Variants of a minibinder against a MoaB/Mog domain-containing protein

The target was a MoaB/Mog domain-containing protein from Pleosporineae: MILLRRATLIRNSISRATIHHTSARRQDKVMASVLFMGIGGDDPSLQLTPNVSSQELNAAIDKGSQSLTDAGYKVTLFLPPMMDGIAALEKELQLNKHDLVLVGAGIRLLPNHTPYFEGIINTVLKYNPGQRFAFNASLESTLESVQRVLPL

The starting design was an 83-residue minibinder: SAEKAEYKRKVRKYLRIMKRLKARGKMSPEALEPHRMLRERARDLLANDEETSAEEYKKAAEETELFIFIQMIFFGGEGLMDD

In silico complex, binder last:
């Protein structure tokens, strides 16, 4: 009785935990949540000229975001005006948690955006000290960058 | 002036980088006209240096820099900024 009960409990516990864990993931529709934090092409802080298309930049951002959605991530595309971006980020993080924060290349590669980048990191860590981050090398490599840090 | 000389050096640097961008062939079709216009303006300003103001060099440098960084944001920039 005890040996059968123990063997049955171990198998049932492992099988039940494995089945429950697997079923909970599939049944709960648990999608890895990605906050795609970036700067939109229409952002006044970019000061784009006629020689630089905001529409082309926005389309590339949307394509990067769609590639994440197509791969099975739940994407929140988050393009607050840079002037108000930290306050907007605080409000977002008070309301929602994300498995991954992707800080876009437009925030990191433009040298005069470094204080904004620092502000984003410190704000996220204030609300979630264990937060995972991704940093795309380019919009073209957005999916690769996310998959590297948070594979599905 | 020292300010003019600084932005003139940036315009020359960015003109070299713009040539690298074209040689790599990694630009969107929509970027081809702006690329040509920015290179031509840079060349025209340099050819007329005596008449070119510091503000004109600054504007050319800043607009070209932004174009370059946007291409890097799209396609990456490994080695692009190297001298």
């Amino acid at each position: 009785m005890i040996l059968l009960r123990r063997a049955t409990l171990i198998r049932n516990s492992i099988s039940r935990a494995t089945i429950h864990h697997t079923s909970a993931r599939r049944q709960d529709k648990v999608m890895a949540s990605v906050l795609f934090m970036g700067i939109g092409g229409d952002d006044p802080s970019l000061q784009l000229t006629p020689n630089v298309s905001s529409q082309e930049l926005n389309a590339a951002i949307d394509k990067g975001s769609q590639s994440l959605t197509d791969a099975g991530y739940k994407v929140t595309l988050f393009l607050p005006p840079m002037m108000d971006g930290i306050a907007a980020l605080e409000k977002e993080l008070q309301l929602n948690k994300h498995d991954l924060v992707l800080v876009g290349a437009g925030i990191r590669l433009l040298p005069n955006h470094t204080p904004y980048f620092e502000g984003i990191i410190n704000t996220v860590l204030k609300y979630n000290p264990g937060q995972r981050f991704a940093f795309n090398a380019s919009l073209e490599s957005t999916l690769e960058s996310v998959q590297r840090v948070l594979p599905l | 002036s020292a300010e003019k000389a600084e932005y003139k050096r940036k315009v020359r640097k960015y003109l070299r980088i713009m040539k690298r961008l074209k040689a790599r062939g990694k630009m969107s079709p929509e970027a081809l006209e702006p690329h040509r216009m920015l290179r031509e303006r840079a060349r025209d300003l340099l050819a007329n240096d005596e008449e070119t103001s510091a503000e004109e060099y600054k504007k050319a440098a800043e607009e070209t820099e932004l174009f370059i960084f946007i291409q890097m944001i799209f396609f990456g920039g490994e080695g692009l900024m190297d001298d």

The site was a largely hydrophobic surface of helices and loops, met mainly by the binder's third helix. From that helix, Leu66 lay against target Leu48, Ile70 against Val52, and Phe69 across Leu109, Leu110 and Pro111. Binder Ile73 and Phe74 added side-chain packing and formed main-chain hydrogen bonds to target Leu139 and Glu140, respectively. The binder's second helix and the loop before it approached target Asn51 and Glu56.

All structures and effects here were computed rather than measured, with each effect taken from a comparison of how the predicted interfaces scored.

The first mutant, Ile73 to Ser, was predicted to be strongly deleterious. The isoleucine had rested on target Ala105, Gly106 and Leu139, and with serine the binder could not be placed reliably. A small hydroxyl side chain was probably a poor cover for this nonpolar patch. The starting sequence remained the working design.

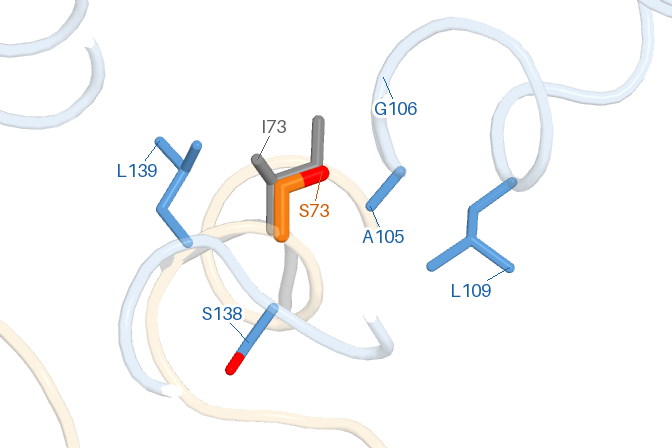
Binder Ile73 to Ser near target Ala105, Gly106 and Leu139, with the old side chain gray, the new one orange and target residues blue. The close-ups each come from a single predicted structure, whose polar contacts are dashed; some don't hold up in repeat predictions, and the text doesn't count them.

Ser28 to Tyr together with Ile73 to Trp was predicted to be neutral. In the binder's loop, Tyr28 exchanged a hydrogen bond to target Glu56 for packing against it. Trp73 kept the main-chain bond and gave up target Ala105, but reached Ile39, Leu46 and Leu57. There seemed to be room for a large hydrophobe here, although the two replacements could have offset each other. Neither was kept.

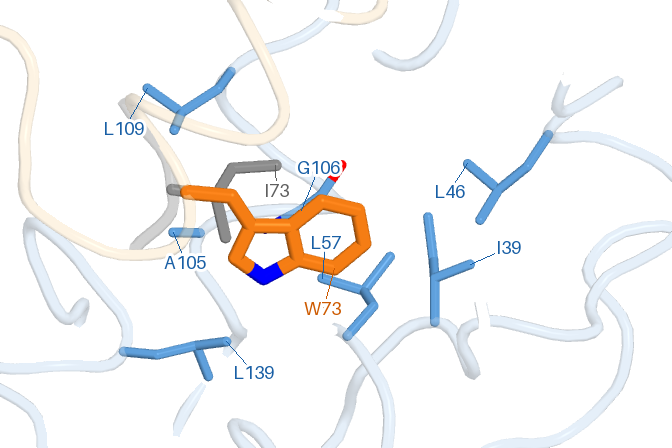
Binder Ile73 to Trp among target Ile39, Leu46, Leu57, Gly106 and Leu139.

A mutant combining Ala31 to Glu and Ile70 to Leu was inferior by the score. Ala31, in the second helix, had made no consistent contact, whereas Ile70 had touched target Val52. No dependable binding mode emerged, so the added charge and the altered branching could not be told apart as causes.

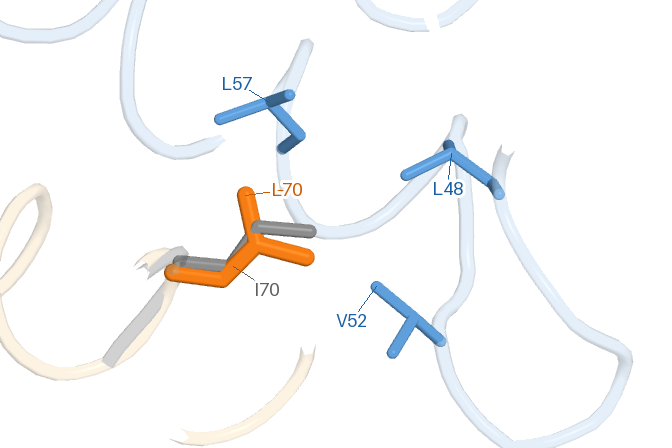
Binder Ile70 to Leu beside target Leu48, Val52 and Leu57.

Pairing Leu38 to Gln with Gly76 to Phe gave a far inferior score. Leu38, in the second helix, had only grazed target Asn51, and Gly76, in the loop after the third helix, had brushed Ala137 and Ser138. The mutant's placement was uncertain, and such light contacts did little to explain so large a loss.

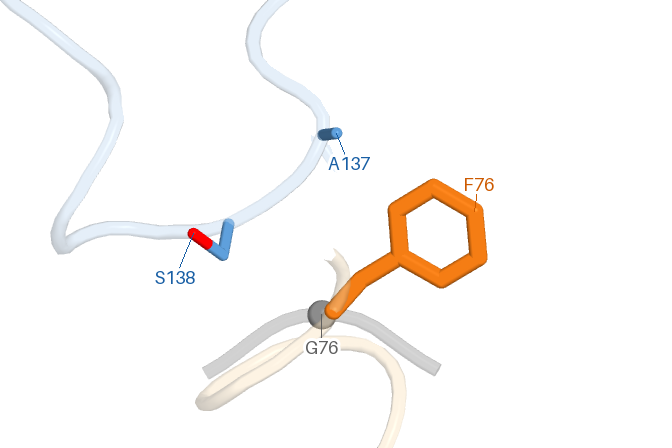
Binder Gly76 to Phe next to target Ala137 and Ser138.

Ile73 to Met with Phe74 to Ala was predicted to be deleterious. The ring of Phe74 had lain on target Glu56, Leu57 and Ala60, a surface alanine could hardly cover, while methionine put a more flexible chain in place of the one facing Ala105, Gly106 and Leu139. Either might explain why no well-defined complex was obtained.

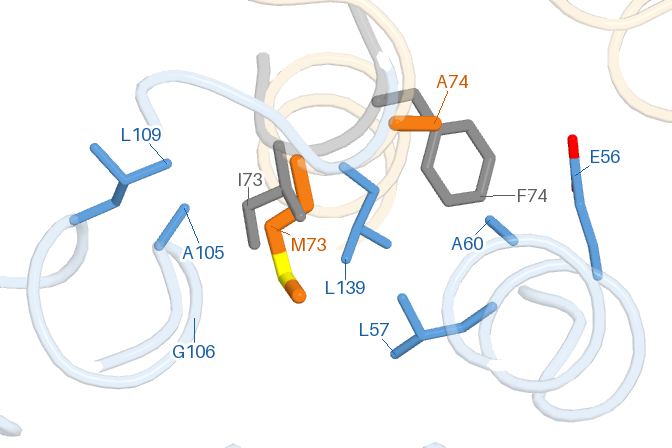
Binder Ile73 to Met and Phe74 to Ala, with target Glu56, Leu57, Ala60, Ala105 and Leu139.

The double mutant Leu66 to Phe and Ile73 to Leu scored as inferior to the working design. Both replacements preserved hydrophobicity, one opposite target Leu48 and the other opposite the Ala105 patch, yet the binder had no convincing position. That suggested shape mattered at one or both sites.

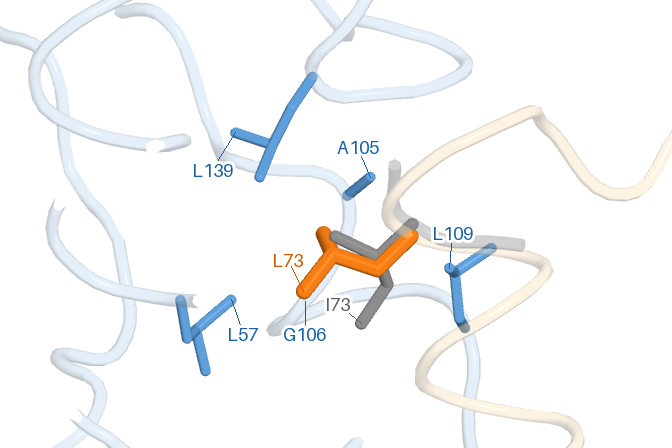
Binder Ile73 to Leu near target Leu57, Ala105, Gly106 and Leu139.

For Met72 to Tyr, in the third helix, the predicted effect was deleterious. Methionine had made only glancing contact with target Leu109, Ala137 and Ser138. A rigid ring may have been harder to accommodate at this edge, but there was no trustworthy model of the complex to show it.

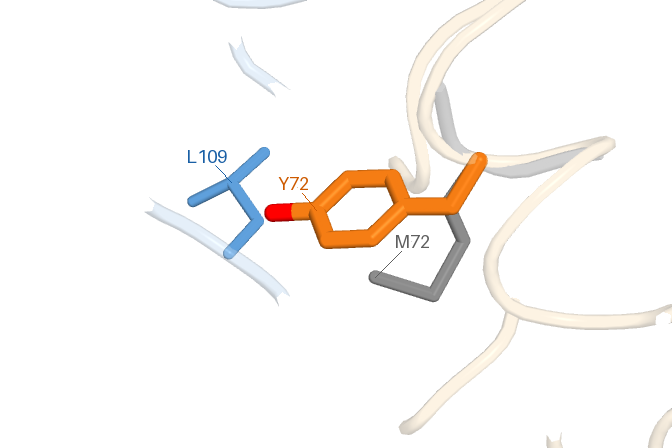
Binder Met72 to Tyr beside target Leu109.

Glu30 to Asp combined with Phe74 to Leu was far superior by the score. Asp30, in the second helix, still held a negative charge near target Glu56. Leu74 no longer reached Ala60, but retained the packing on Glu56 and Leu57 and the main-chain bond to Glu140. The smaller leucine may have let the helix seat better, and the shorter acid may have eased repulsion, though neither was tested alone. Both were carried into the working design.

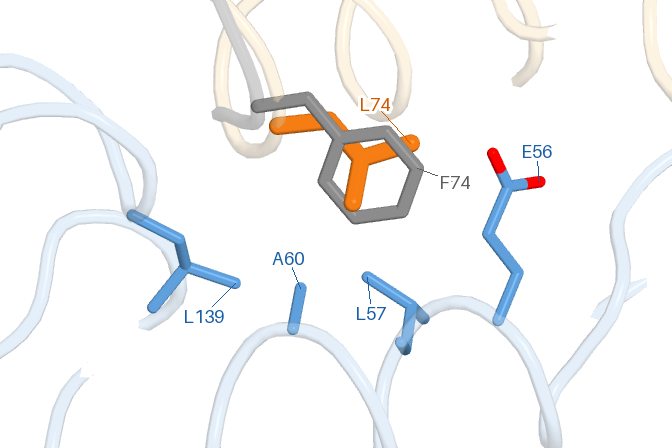
Binder Phe74 to Leu with target Glu56, Leu57, Ala60 and Leu139.

On this background, Ile73 to Leu alone was predicted to be strongly deleterious. Ile73 now contacted target Leu109 and Leu110 as well as its original partners. Leucine lost those two and picked up Leu57, with the main-chain bond intact. Since the residues are isomers, the likely cause was that moving the branch point directed the bulk away from Leu109 and Leu110.

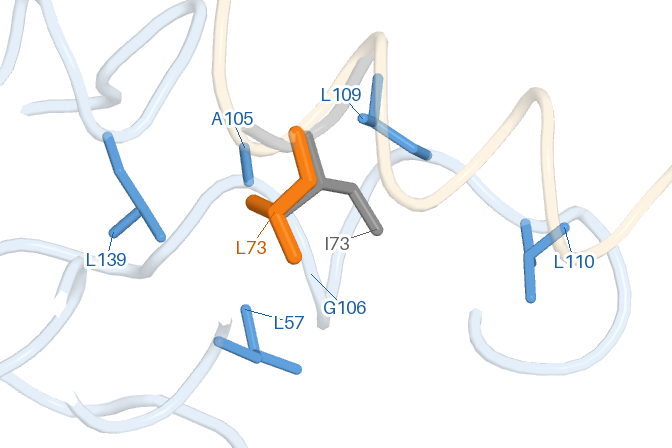
Binder Ile73 to Leu among target Leu57, Ala105, Leu109, Leu110 and Leu139.

Changing Gly76 to Tyr produced an inferior score. Like glycine, tyrosine only skimmed target Ala137 and Ser138, so the contacts offered no explanation. Possibly the binder's loop relied on the backbone freedom of glycine.

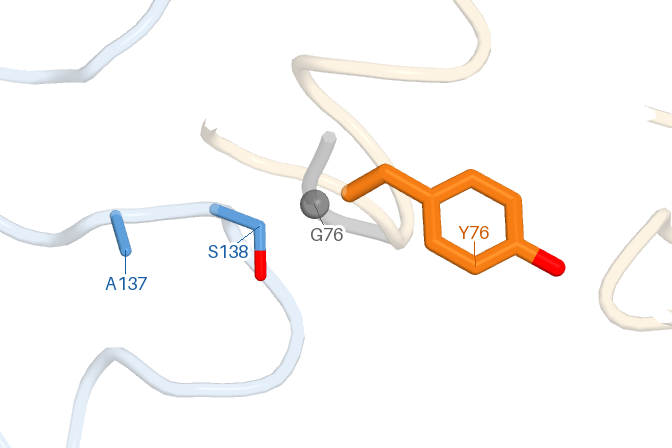
Binder Gly76 to Tyr next to target Ala137 and Ser138.

Leu66 to Val was predicted to be deleterious. Leucine had packed against target Leu48, whereas valine made only faint contact with Leu46, Gln47, Leu48 and Val52. The shorter side chain apparently could not span the gap from the third helix to this stretch of the target.

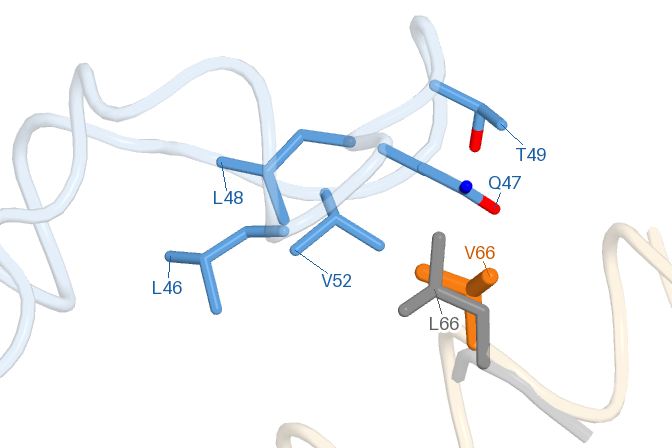
Binder Leu66 to Val facing target Leu46, Gln47, Leu48 and Val52.

Taken by itself, Leu38 to Gln was far inferior by the score. In the working design Leu38 sat against target Asn51, which glutamine scarcely reached. Binder His35 took over from Pro34 in contacting Asn51, and binder Ser28 lost its hydrogen bond to target Glu56. The polar replacement thus seemed to shift how the second helix and its preceding loop met the target.

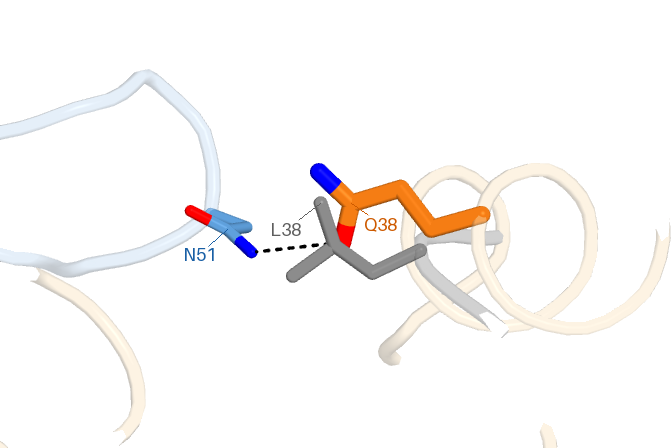
Binder Leu38 to Gln beside target Asn51.

The prediction for Phe69 to Met was neutral. The ring had spanned target Leu109, Leu110 and Pro111, while methionine engaged only Leu110. A flexible hydrophobe appeared sufficient despite its smaller footprint, but the working design kept Phe69.

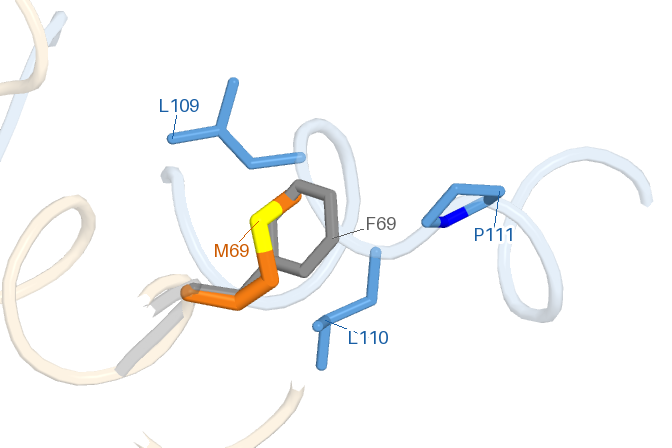
Binder Phe69 to Met against target Leu109, Leu110 and Pro111.

Phe69 to Ser with Ile73 to Leu was predicted to be strongly deleterious. Ser69 retained only target Leu110, and Leu73 again exchanged Leu109 and Leu110 for Leu57. Other contacts moved too: binder Leu66 slipped from target Leu48 to Gln47, and binder Leu38 and Leu74 came away from Asn51 and Glu56, respectively. Because Leu73 alone had been very costly, the serine's share was unclear.

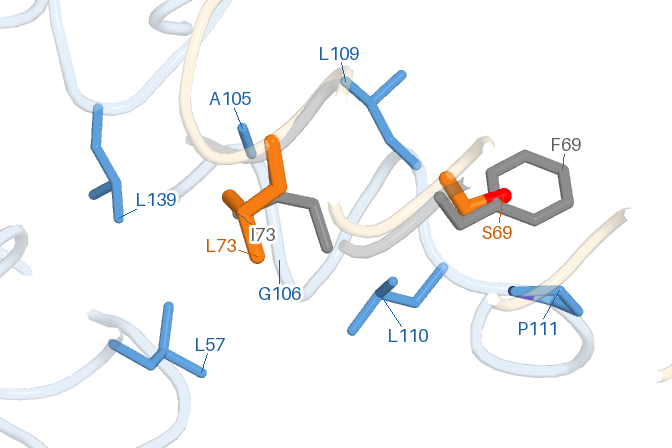
Binder Phe69 to Ser and Ile73 to Leu, with target Leu57, Leu109, Leu110, Pro111 and Leu139.

Pro34 to Val, in the second helix, was predicted to be beneficial. Proline had leaned on target Asn51; valine merely brushed Thr49, and binder Leu38 also lost its packing on Asn51. The contacts therefore did not account for the gain. Proline lacks the amide hydrogen used in helical hydrogen bonding, so its removal may have given a more regular helix. Val34 joined Asp30 and Leu74 in the working design.

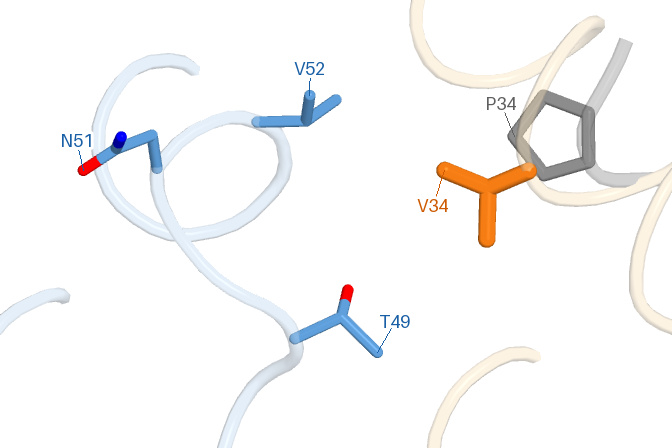
Binder Pro34 to Val near target Thr49, Asn51 and Val52.

The mutant carrying Leu74 to Phe and Phe75 to Leu was far inferior by the score. Phe74 added contacts with target Val52 and Ala60 but lost the main-chain bond to Glu140, while binder position 75 stayed peripheral with either residue. This was consistent with a preference for leucine at 74. However, Phe74 had made that bond in the starting design, so the replacement at 75 may have contributed.

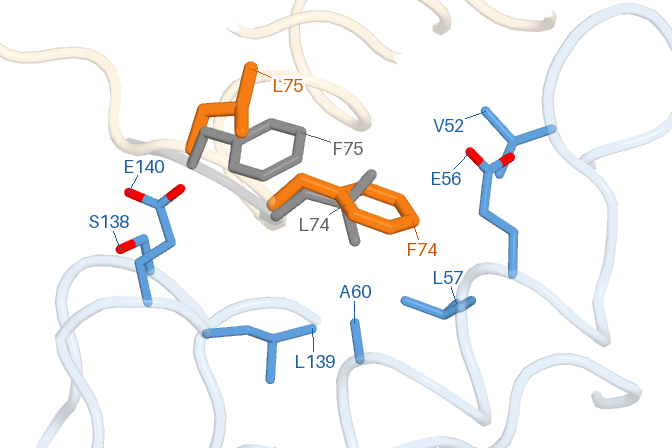
Binder Leu74 to Phe and Phe75 to Leu, with target Val52, Glu56, Leu57, Ala60 and Glu140.

A strongly deleterious effect was predicted for Leu74 to Tyr. Tyrosine extended among target Leu46, Leu57, Ile61 and Leu139 and hydrogen-bonded to the backbone of Ile39. In exchange, target Glu140 lost both its main-chain bond to this position and a salt bridge with binder Lys26. Binder Phe69 also parted from Leu109, and Ile70 from Leu48, while Asp30 came close to the like charge of target Glu56. Fitting the longer side chain probably displaced the surrounding interface.

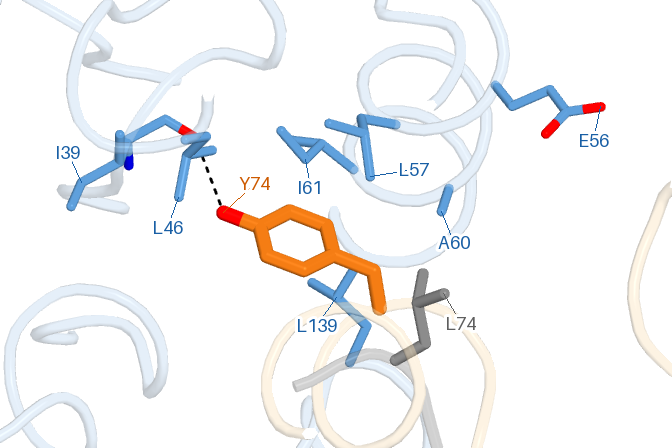
Binder Leu74 to Tyr among target Ile39, Leu46, Leu57, Ile61 and Leu139.

Leu74 to Trp scored as far inferior to the working design. Where leucine had fitted against target Glu56 and Leu57 and bonded to Glu140, tryptophan yielded no reliable arrangement. The indole was presumably too bulky to preserve that geometry.

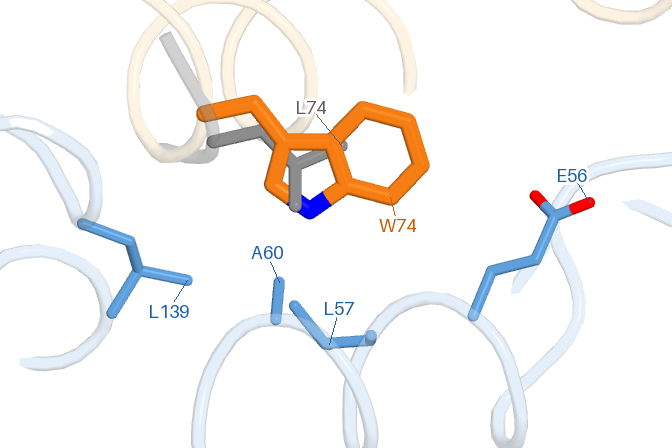
Binder Leu74 to Trp with target Glu56, Leu57, Ala60 and Leu139.

The best design overall carried Glu30 to Asp, Pro34 to Val and Phe74 to Leu. It was far superior to the start by the score, and its interface was predicted with confidence.

Its sequence was: SAEKAEYKRKVRKYLRIMKRLKARGKMSPDALEVHRMLRERARDLLANDEETSAEEYKKAAEETELFIFIQMILFGGEGLMDD

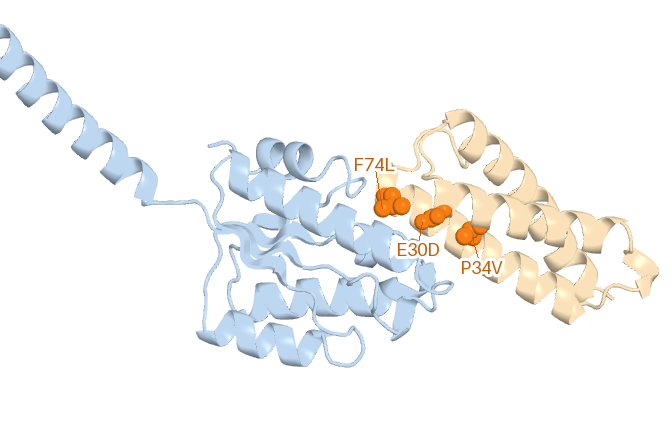
The whole final complex, with the target pale blue, the binder pale orange, and binder Asp30, Val34 and Leu74 as orange spheres.

The predictions favored a binder whose third helix presented a closely fitted hydrophobic face, with positions 73 and 74 making main-chain bonds to target Leu139 and Glu140. Isoleucine suited position 73, covering target Ala105, Gly106, Leu109, Leu110 and Leu139, although tryptophan was tolerated in one double mutant. At 74 they favored leucine, a medium aliphatic side chain, against target Glu56 and Leu57. Binder Leu66 and Ile70 supplied the reach to target Leu48, and position 69 accepted either phenylalanine or methionine beside Leu110.

Around that core, the favored design had Lys26 paired with target Glu140, Ser28 hydrogen-bonded to Glu56 and Asp30 against Val52, with valine preferred to proline at binder position 34. The predictions argued against serine or leucine at 73, large aromatics at 74, valine at 66, glutamine at 38, and tyrosine at 72 or 76. Extra side-chain contacts were not favored when they came at the expense of the main-chain bond to target Glu140.